# Tuning a nanobody against a bacterial DUF721 protein

The target was a bacterial DUF721 domain-containing protein, possibly just one domain of it. The site was mostly helical, with nonpolar side chains lying among charged ones. All structures and binding effects here were computed estimates, and none was measured.

Target sequence: MKSKRKKTKGFDSLSDILPNVINTFRHSPDEKLLQVFEIWNQAVGESVSQNAQPSAFKGRLLLVEVNSSVWMHQLQFLKEDIIRKINETMEEEVVEDIKFKIGTP

Starting nanobody: QVQLVESGGGSVQPGGSLRLSCVVSGYTSSVIKTGWFRQVPGKGLEWVSGIRRSDGKTYYADSVKGRFTISQDNAKNTVYLQMNSLKPEDTAMYYCAAAAILPGTGGLVIYWGKGTQVTVSS

Modelled complex:
Amino acid sequence: MKSKRKKTKGFDSLSDILPNVINTFRHSPDEKLLQVFEIWNQAVGESVSQNAQPSAFKGRLLLVEVNSSVWMHQLQFLKEDIIRKINETMEEEVVEDIKFKIGTP
Amino acid sequence: QVQLVESGGGSVQPGGSLRLSCVVSGYTSSVIKTGWFRQVPGKGLEWVSGIRRSDGKTYYADSVKGRFTISQDNAKNTVYLQMNSLKPEDTAMYYCAAAAILPGTGGLVIYWGKGTQVTVSS
Repeated sequence: MKSKRKKTKGFDSLSDILPNVINTFRHSPDEKLLQVFEIWNQAVGESVSQNAQPSAFKGRLLLVEVNSSVWMHQLQFLKEDIIRKINETMEEEVVEDIKFKIGTP
Repeated sequence: QVQLVESGGGSVQPGGSLRLSCVVSGYTSSVIKTGWFRQVPGKGLEWVSGIRRSDGKTYYADSVKGRFTISQDNAKNTVYLQMNSLKPEDTAMYYCAAAAILPGTGGLVIYWGKGTQVTVSS
């Protein structure tokens, strides 16, 4: 039961109870993904970053979109080193493995 | 800044063997991993094998496991690929590659050799 039936202007703000918390949650990106995205170019260098970009986390699996099958093989060669550089720069083991997939332009 | 020169390619019959060599020169202290890729005619570039410079850990594609052996001699800055039990599908241009960390930025780069041809045919 409400403590007051009404009134008055200050209490009756439905905006205070709006489900915008839900909308805010939907618009809050994963902080770890944003942090990884910020360091990506530094960690892998310009050559790799022009051809591959992180796109999502599923737990500790980083999904990385790659623009060609040629780069898929090069990135598999570098995978362990990429993981190490990400985790060292983050000072935390945020990435356990990477899955590379061909990205859609 | 890092140069790679392959040698040892040639023609062999199925079941034969070849040993590829890759001499790495230039700023070799930046190199953390060396490996081999191949390009089969009509196909894309395919990773074959790698070796981590610091401790010699080796890596192989499933298609070559048990037949190919990668090794290194860091005193000579040379990496070898011993290829045994060669099959016609191993015919390709083989490229040596080196993964390195750039000293200024800390980024990863790959340096490439010019390639050496391996042909396996009856």

Residues were numbered sequentially along each chain, without an antibody scheme. Every swap was made in the binder, starting from the incumbent, the best design so far.

## Step 1: K33Q + L108I

With K33Q + L108I, binding was likely to be far poorer, and no reliable pose emerged. Lys33 in CDR1 had bridged the target's Glu80 and Asp81 and hydrogen-bonded to its Phe77 backbone. Neutral glutamine could not form those salt bridges, while isoleucine reshaped a CDR3 contact with target Asp81, Ile82 and Lys85.

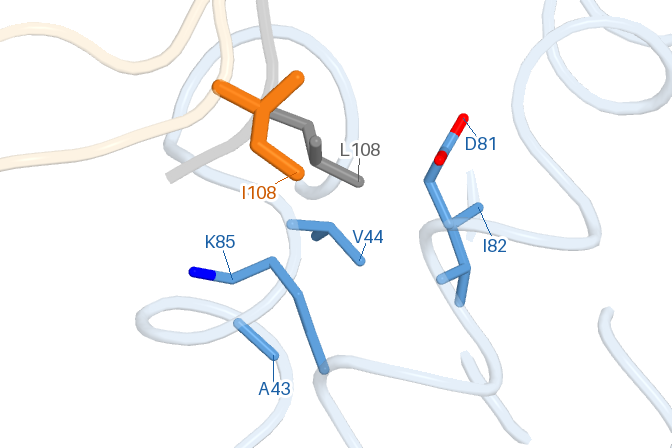
L108I (old side chain gray, new orange) overlaid on the earlier pose, with target Val44, Asp81, Ile82 and Lys85 in blue. Only one of the repeated predictions is pictured each time, with dashes for its possible hydrogen bonds; only those that persist from model to model count as bonds in the text.

## Step 2: I32T + R52H

Against the incumbent, I32T + R52H ranked lower for predicted binding. Thr32 in CDR1 added a hydrogen bond to target Asp81. In CDR2, however, His52 replaced a salt bridge to target Glu80 with a hydrogen bond, possibly a poor trade.

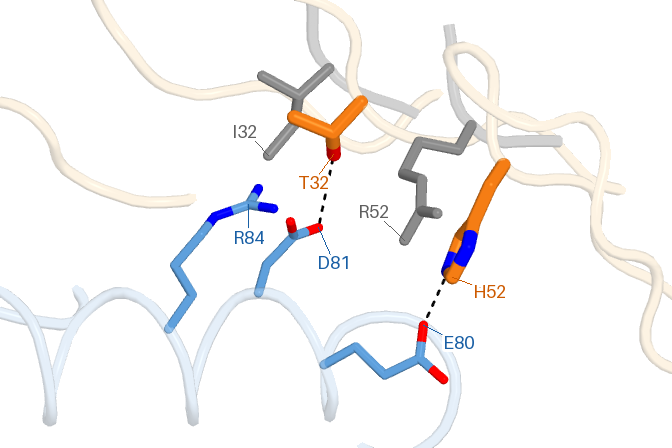
I32T and R52H near target Glu80, Asp81 and Arg84.

## Step 3: G35W + I110W

Predicted affinity fell sharply after G35W + I110W, leaving the pose uncertain. Gly35 in CDR1 had grazed target Phe77, and Ile110 in CDR3 had rested against target Gln74, Phe77 and Leu78. The tryptophans probably overfilled this space.

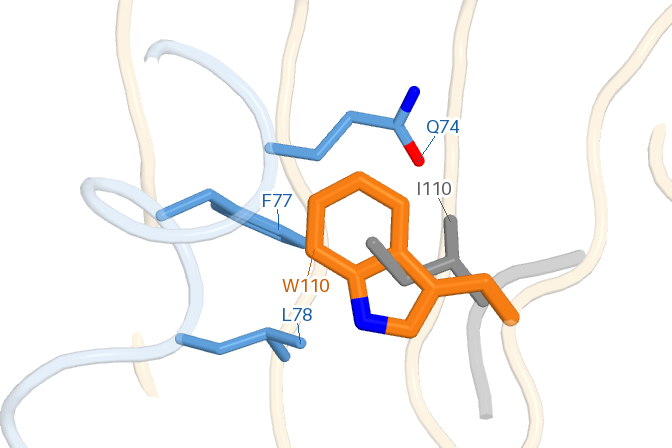
I110W overlaid on the earlier pose beside target Gln74, Phe77 and Leu78.

## Step 4: G107F + L108F

With G107F + L108F, predicted binding was enhanced, giving a new incumbent. In CDR3, Phe107 settled against target Gly45, while Phe108 kept leucine's side-chain partners and also packed against target Val44 and Leu78. Extra nonpolar burial may have outweighed the loss of the binder's backbone hydrogen bond to Val44 and of the Arg52 and Tyr59 polar links to target Glu80.

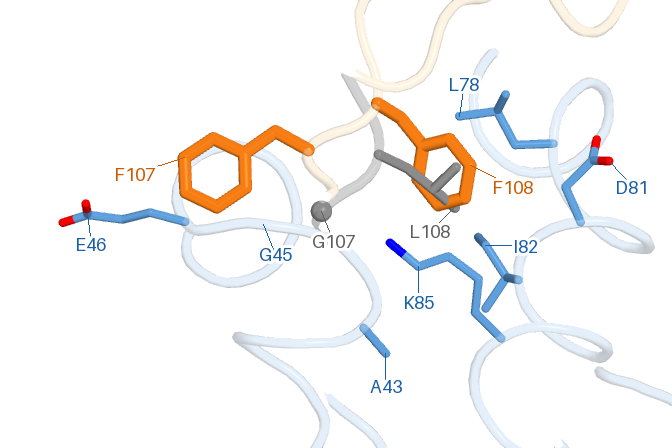
G107F and L108F among target Gly45, Leu78, Asp81, Ile82 and Lys85.

## Step 5: K33H + G35W

K33H + G35W left the modelled hold far looser, with no dependable pose. Histidine was shorter than lysine and mostly uncharged, a poor match for the target's acidic pair, and tryptophan may again have crowded target Phe77.

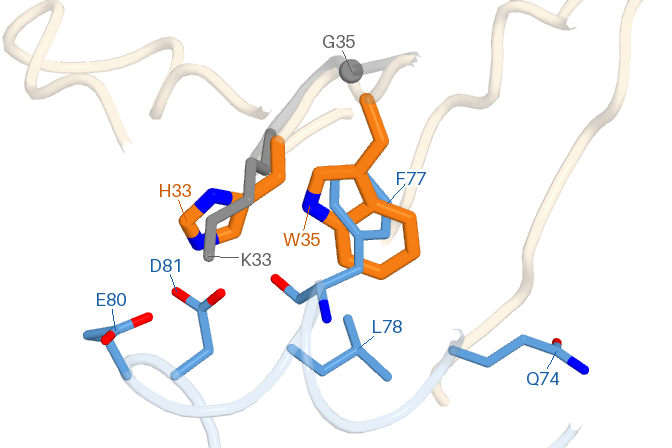
K33H and G35W overlaid on the earlier pose near target Phe77, Glu80 and Asp81.

## Step 6: K33Q + F107S

The predicted outcome of K33Q + F107S was a large loss of affinity, without a credible pose. Serine removed the ring beside target Gly45, but the missing Lys33 charge, shared with steps 1 and 5, was the stronger suspect.

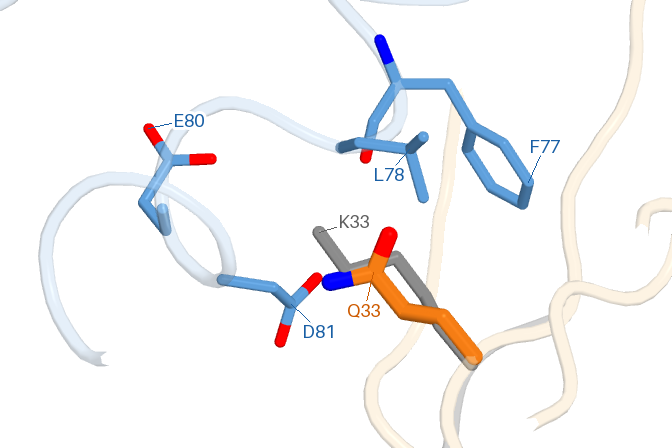
K33Q overlaid on the earlier pose near target Phe77, Glu80 and Asp81.

## Step 7: Y59I + F108Y

With Y59I + F108Y, binding was expected to be far poorer, and placement became unreliable. Isoleucine removed the CDR2 ring lying against target Glu80. Tyr108 brought a hydroxyl that may have been hard to accommodate among target Val44, Leu78 and Ile82.

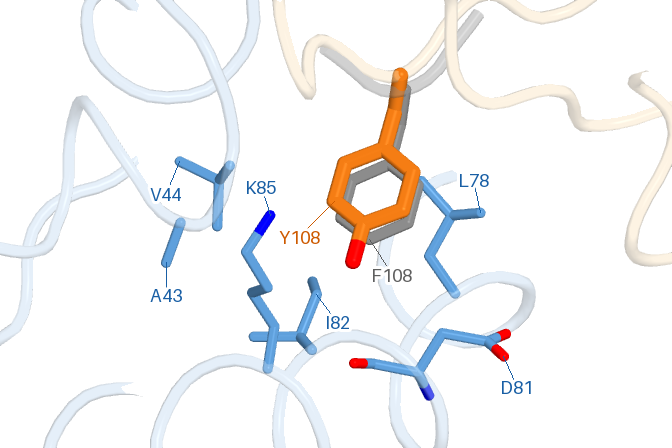
F108Y with target Val44, Leu78, Asp81, Ile82 and Lys85.

## Step 8: G35S + G106N

G35S + G106N ranked far below the incumbent for predicted binding and gave no trustworthy pose. Gly106 in CDR3 had hydrogen-bonded through its backbone to target Lys85. Asparagine may have distorted that loop, or even serine may have been too large beside target Phe77.

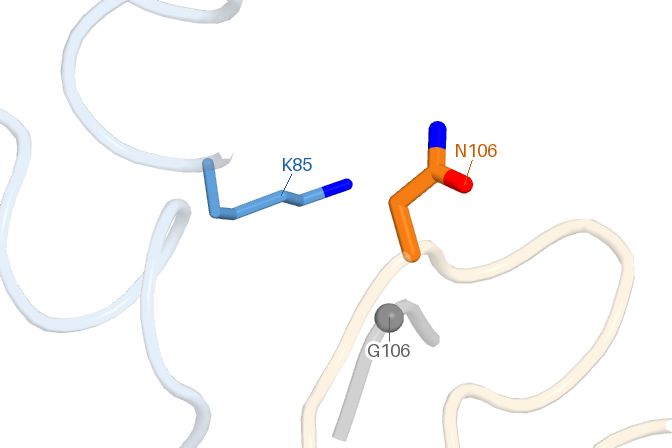
G106N beside target Lys85.

## Step 9: I32N + I110S

Computed affinity decreased after I32N + I110S. Asn32 only brushed target Asp81, Ser110 lost isoleucine's grip on target Gln74 and Phe77, and the bond from binder Gly106 to target Lys85 disappeared. Both polar replacements apparently gave up useful packing.

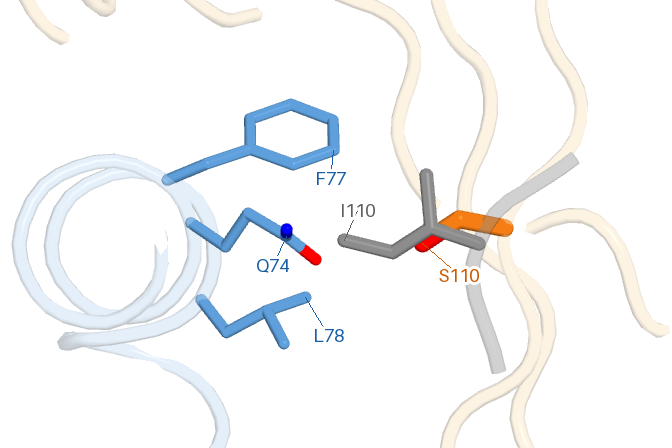
I110S near target Gln74, Phe77 and Leu78.

## Step 10: K33I + Y59H

With K33I + Y59H, predicted binding was greatly reduced and the pose unresolved. Isoleucine offered the target's Glu80 and Asp81 neither charge nor a side-chain hydrogen bond. Histidine also shrank the ring against Glu80, so the blame could not be divided.

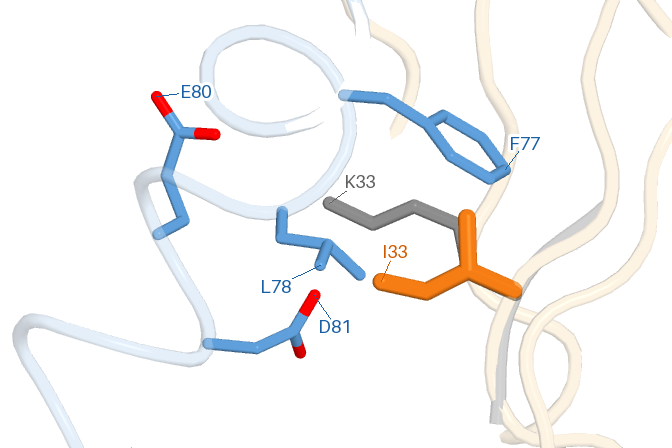
K33I overlaid on the earlier pose near target Phe77, Glu80 and Asp81.

## Step 11: R52E + A99F

R52E + A99F loosened the predicted hold drastically, leaving no convincing pose. Glu52 might have suited target Arg84 but risked repulsion from the nearby acids. In CDR3, phenylalanine probably needed more room than Ala99 had occupied against target Phe77.

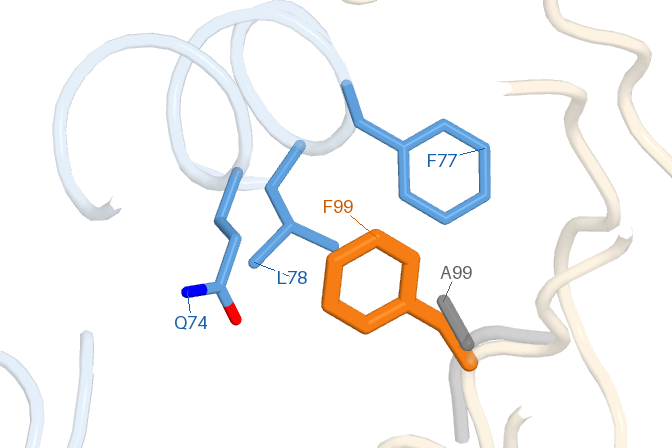
A99F overlaid on the earlier pose beside target Gln74, Phe77 and Leu78.

## Step 12: K57A + I101L

For K57A + I101L, the prediction was a gain of affinity, and this variant became the incumbent. Position 57 in CDR2 made no lasting target contact before or after, and Leu101 in CDR3 gained only a glancing touch on target Lys85. The contacts did not explain the gain.

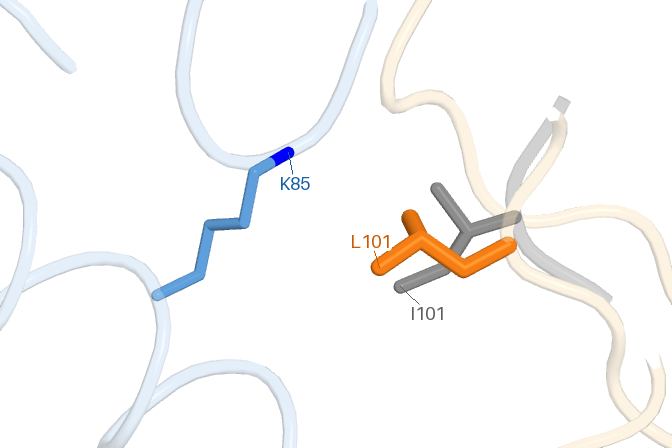
I101L near target Lys85.

## Step 13: T34Y + A99M

With T34Y + A99M, binding was likely to be far poorer, and no pose could be trusted. Thr34 in CDR1 had skimmed target Phe77, and Ala99 had sat against it. As in step 11, added bulk near that ring was a plausible cause.

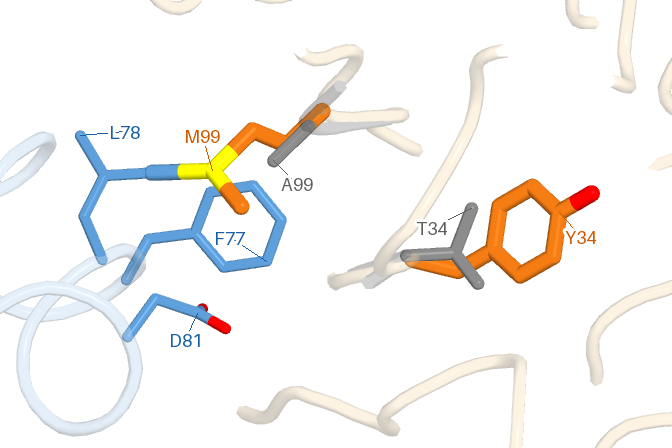
T34Y and A99M near target Phe77, Leu78 and Asp81.

## Step 14: T28I + F107G

T28I + F107G ranked higher for predicted binding and took over as incumbent. Position 28 in CDR1 stayed clear of the target. Restoring Gly107 gave up packing against target Gly45, but Phe108 gained the backbone hydrogen bond to target Val44, and Ile110 regained target Leu78. Glycine may have let the loop seat better, which suggested that Phe108 had been the useful half of step 4.

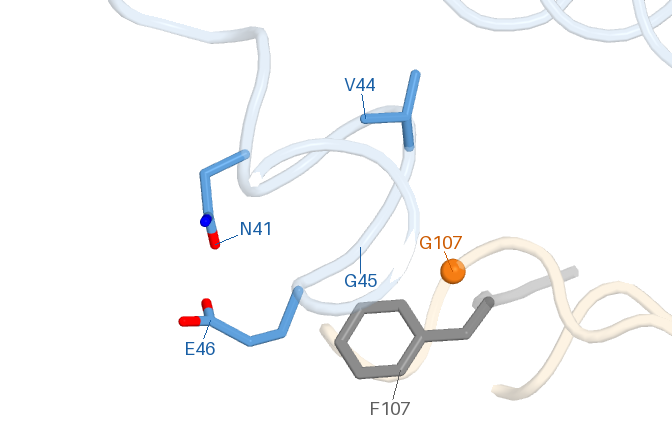
F107G beside target Val44, Gly45 and Glu46.

## Step 15: T34N + T105S

Predicted affinity was roughly maintained after T34N + T105S, so the incumbent stayed. Asn34 skimmed target Phe77 as threonine had, and Ser105 in CDR3 shifted its faint contact from target Glu46 to Gln42. Both positions seemed to tolerate these small polar side chains.

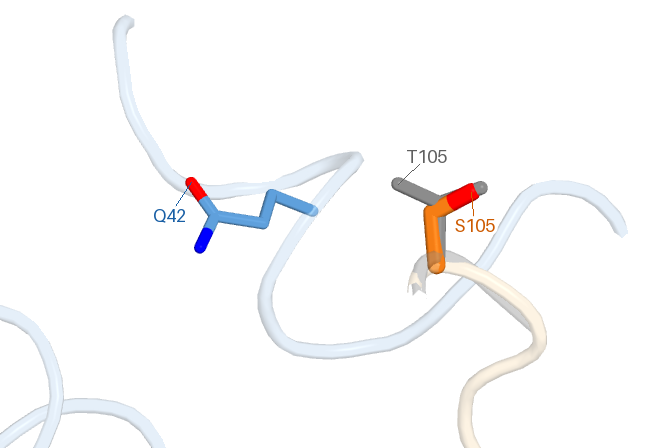
T105S near target Gln42.

## Step 16: T34V + G35L

With T34V + G35L, modelled binding was much reduced and the pose indeterminate. Valine was close to threonine in size, so suspicion fell on leucine crowding target Phe77, consistent with the other replacements of Gly35.

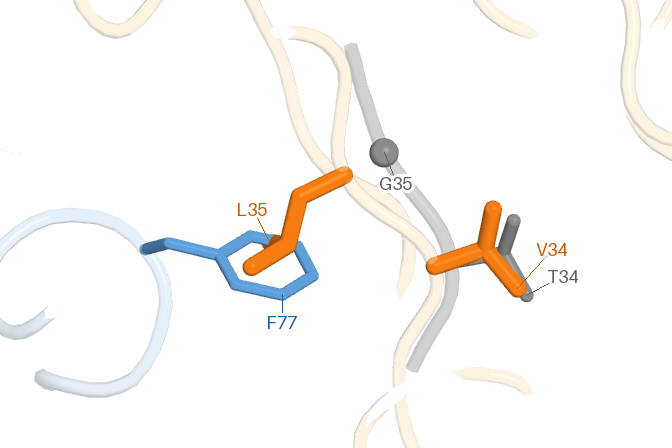
T34V and G35L overlaid on the earlier pose beside target Phe77.

## Step 17: R52Y + T105S

R52Y + T105S left the predicted hold looser. Arg52 had by now formed a salt bridge with target Asp81, which tyrosine replaced with a hydrogen bond and packing. Binder Lys33 also lost its bridge to target Glu80, and framework contacts with target His73 weakened. Since T105S had appeared harmless in step 15, R52Y was the likelier cause.

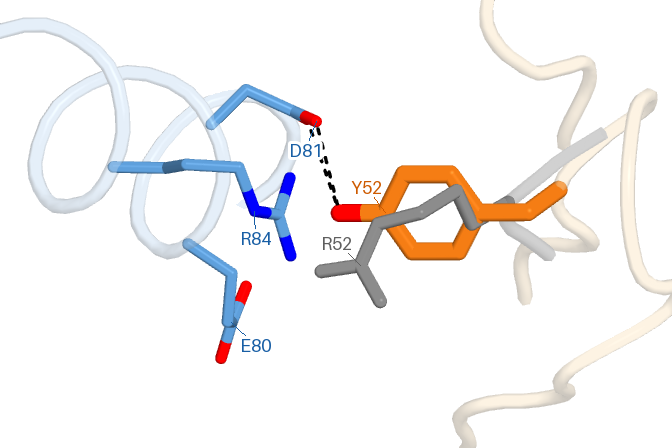
R52Y near target Glu80, Asp81 and Arg84.

## Step 18: Y59F + A97V

Y59F + A97V gave a predicted loss of affinity. Without the hydroxyl, Phe59 lost steady contact with target Glu80. Val97 in CDR3 pressed closer to target Phe77, but binder Glu46 and Trp47 no longer packed against target His73, perhaps because the extra bulk shifted the nanobody.

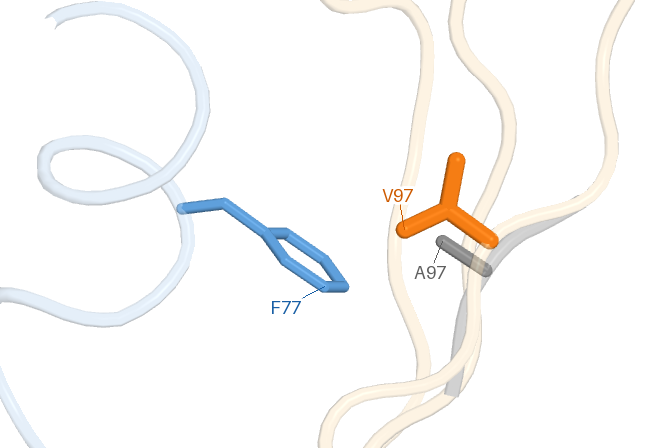
A97V beside target Phe77.

## Step 19: I32L + Y59R

With I32L + Y59R, binding was expected to be poorer. Leu32 kept the contact with target Asp81. Arg59 formed a salt bridge to target Glu80 but approached the like-charged target Lys79, and binder Arg52 lost its bridge to Asp81. The new ion pair apparently did not cover those costs.

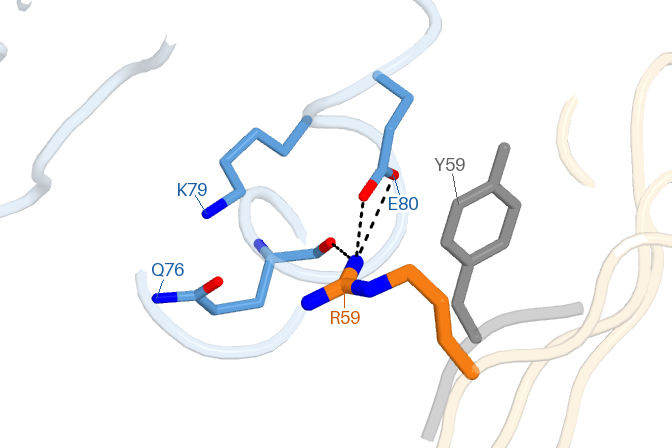
Y59R among target Gln76, Lys79 and Glu80.

## The final design

The step 14 design was best overall, carrying T28I + K57A + I101L + L108F. Its predicted binding ranked far above the start, with a confidently modelled interface.

Final sequence: QVQLVESGGGSVQPGGSLRLSCVVSGYISSVIKTGWFRQVPGKGLEWVSGIRRSDGATYYADSVKGRFTISQDNAKNTVYLQMNSLKPEDTAMYYCAAAALLPGTGGFVIYWGKGTQVTVSS

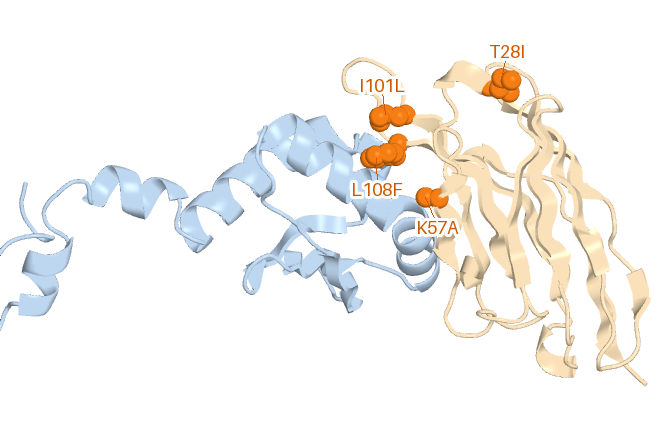
The final complex, with the target pale blue, the binder pale orange and side chains differing from the start as orange spheres.

## What this target wants

Because swaps came in pairs, lessons about single positions remained inferences. The predictions favored a positive charge facing the target's Glu80 and Asp81. Every variant lacking binder Lys33 fell far behind, and none lacking Arg52 improved. Binder Asp55 complemented target Arg84, while Ile32 against target Asp81 and Tyr59 against target Glu80 were best retained.

Around target Phe77, the predictions favored a close fit, with small Gly35 and Ala99 and medium-sized, nonpolar Ile110. Framework Phe37, Glu46, Trp47 and Trp112 covered the target stretch from His73 to Phe77. Bulk appeared most useful at binder position 108, where phenylalanine lay among target Val44, Leu78, Asp81, Ile82 and Lys85, with flexible Gly107 next to it.

The predictions argued against neutralizing Lys33, giving position 35 any side chain, enlarging Ala99, adding a hydroxyl to Phe108 or placing a positive charge near target Lys79.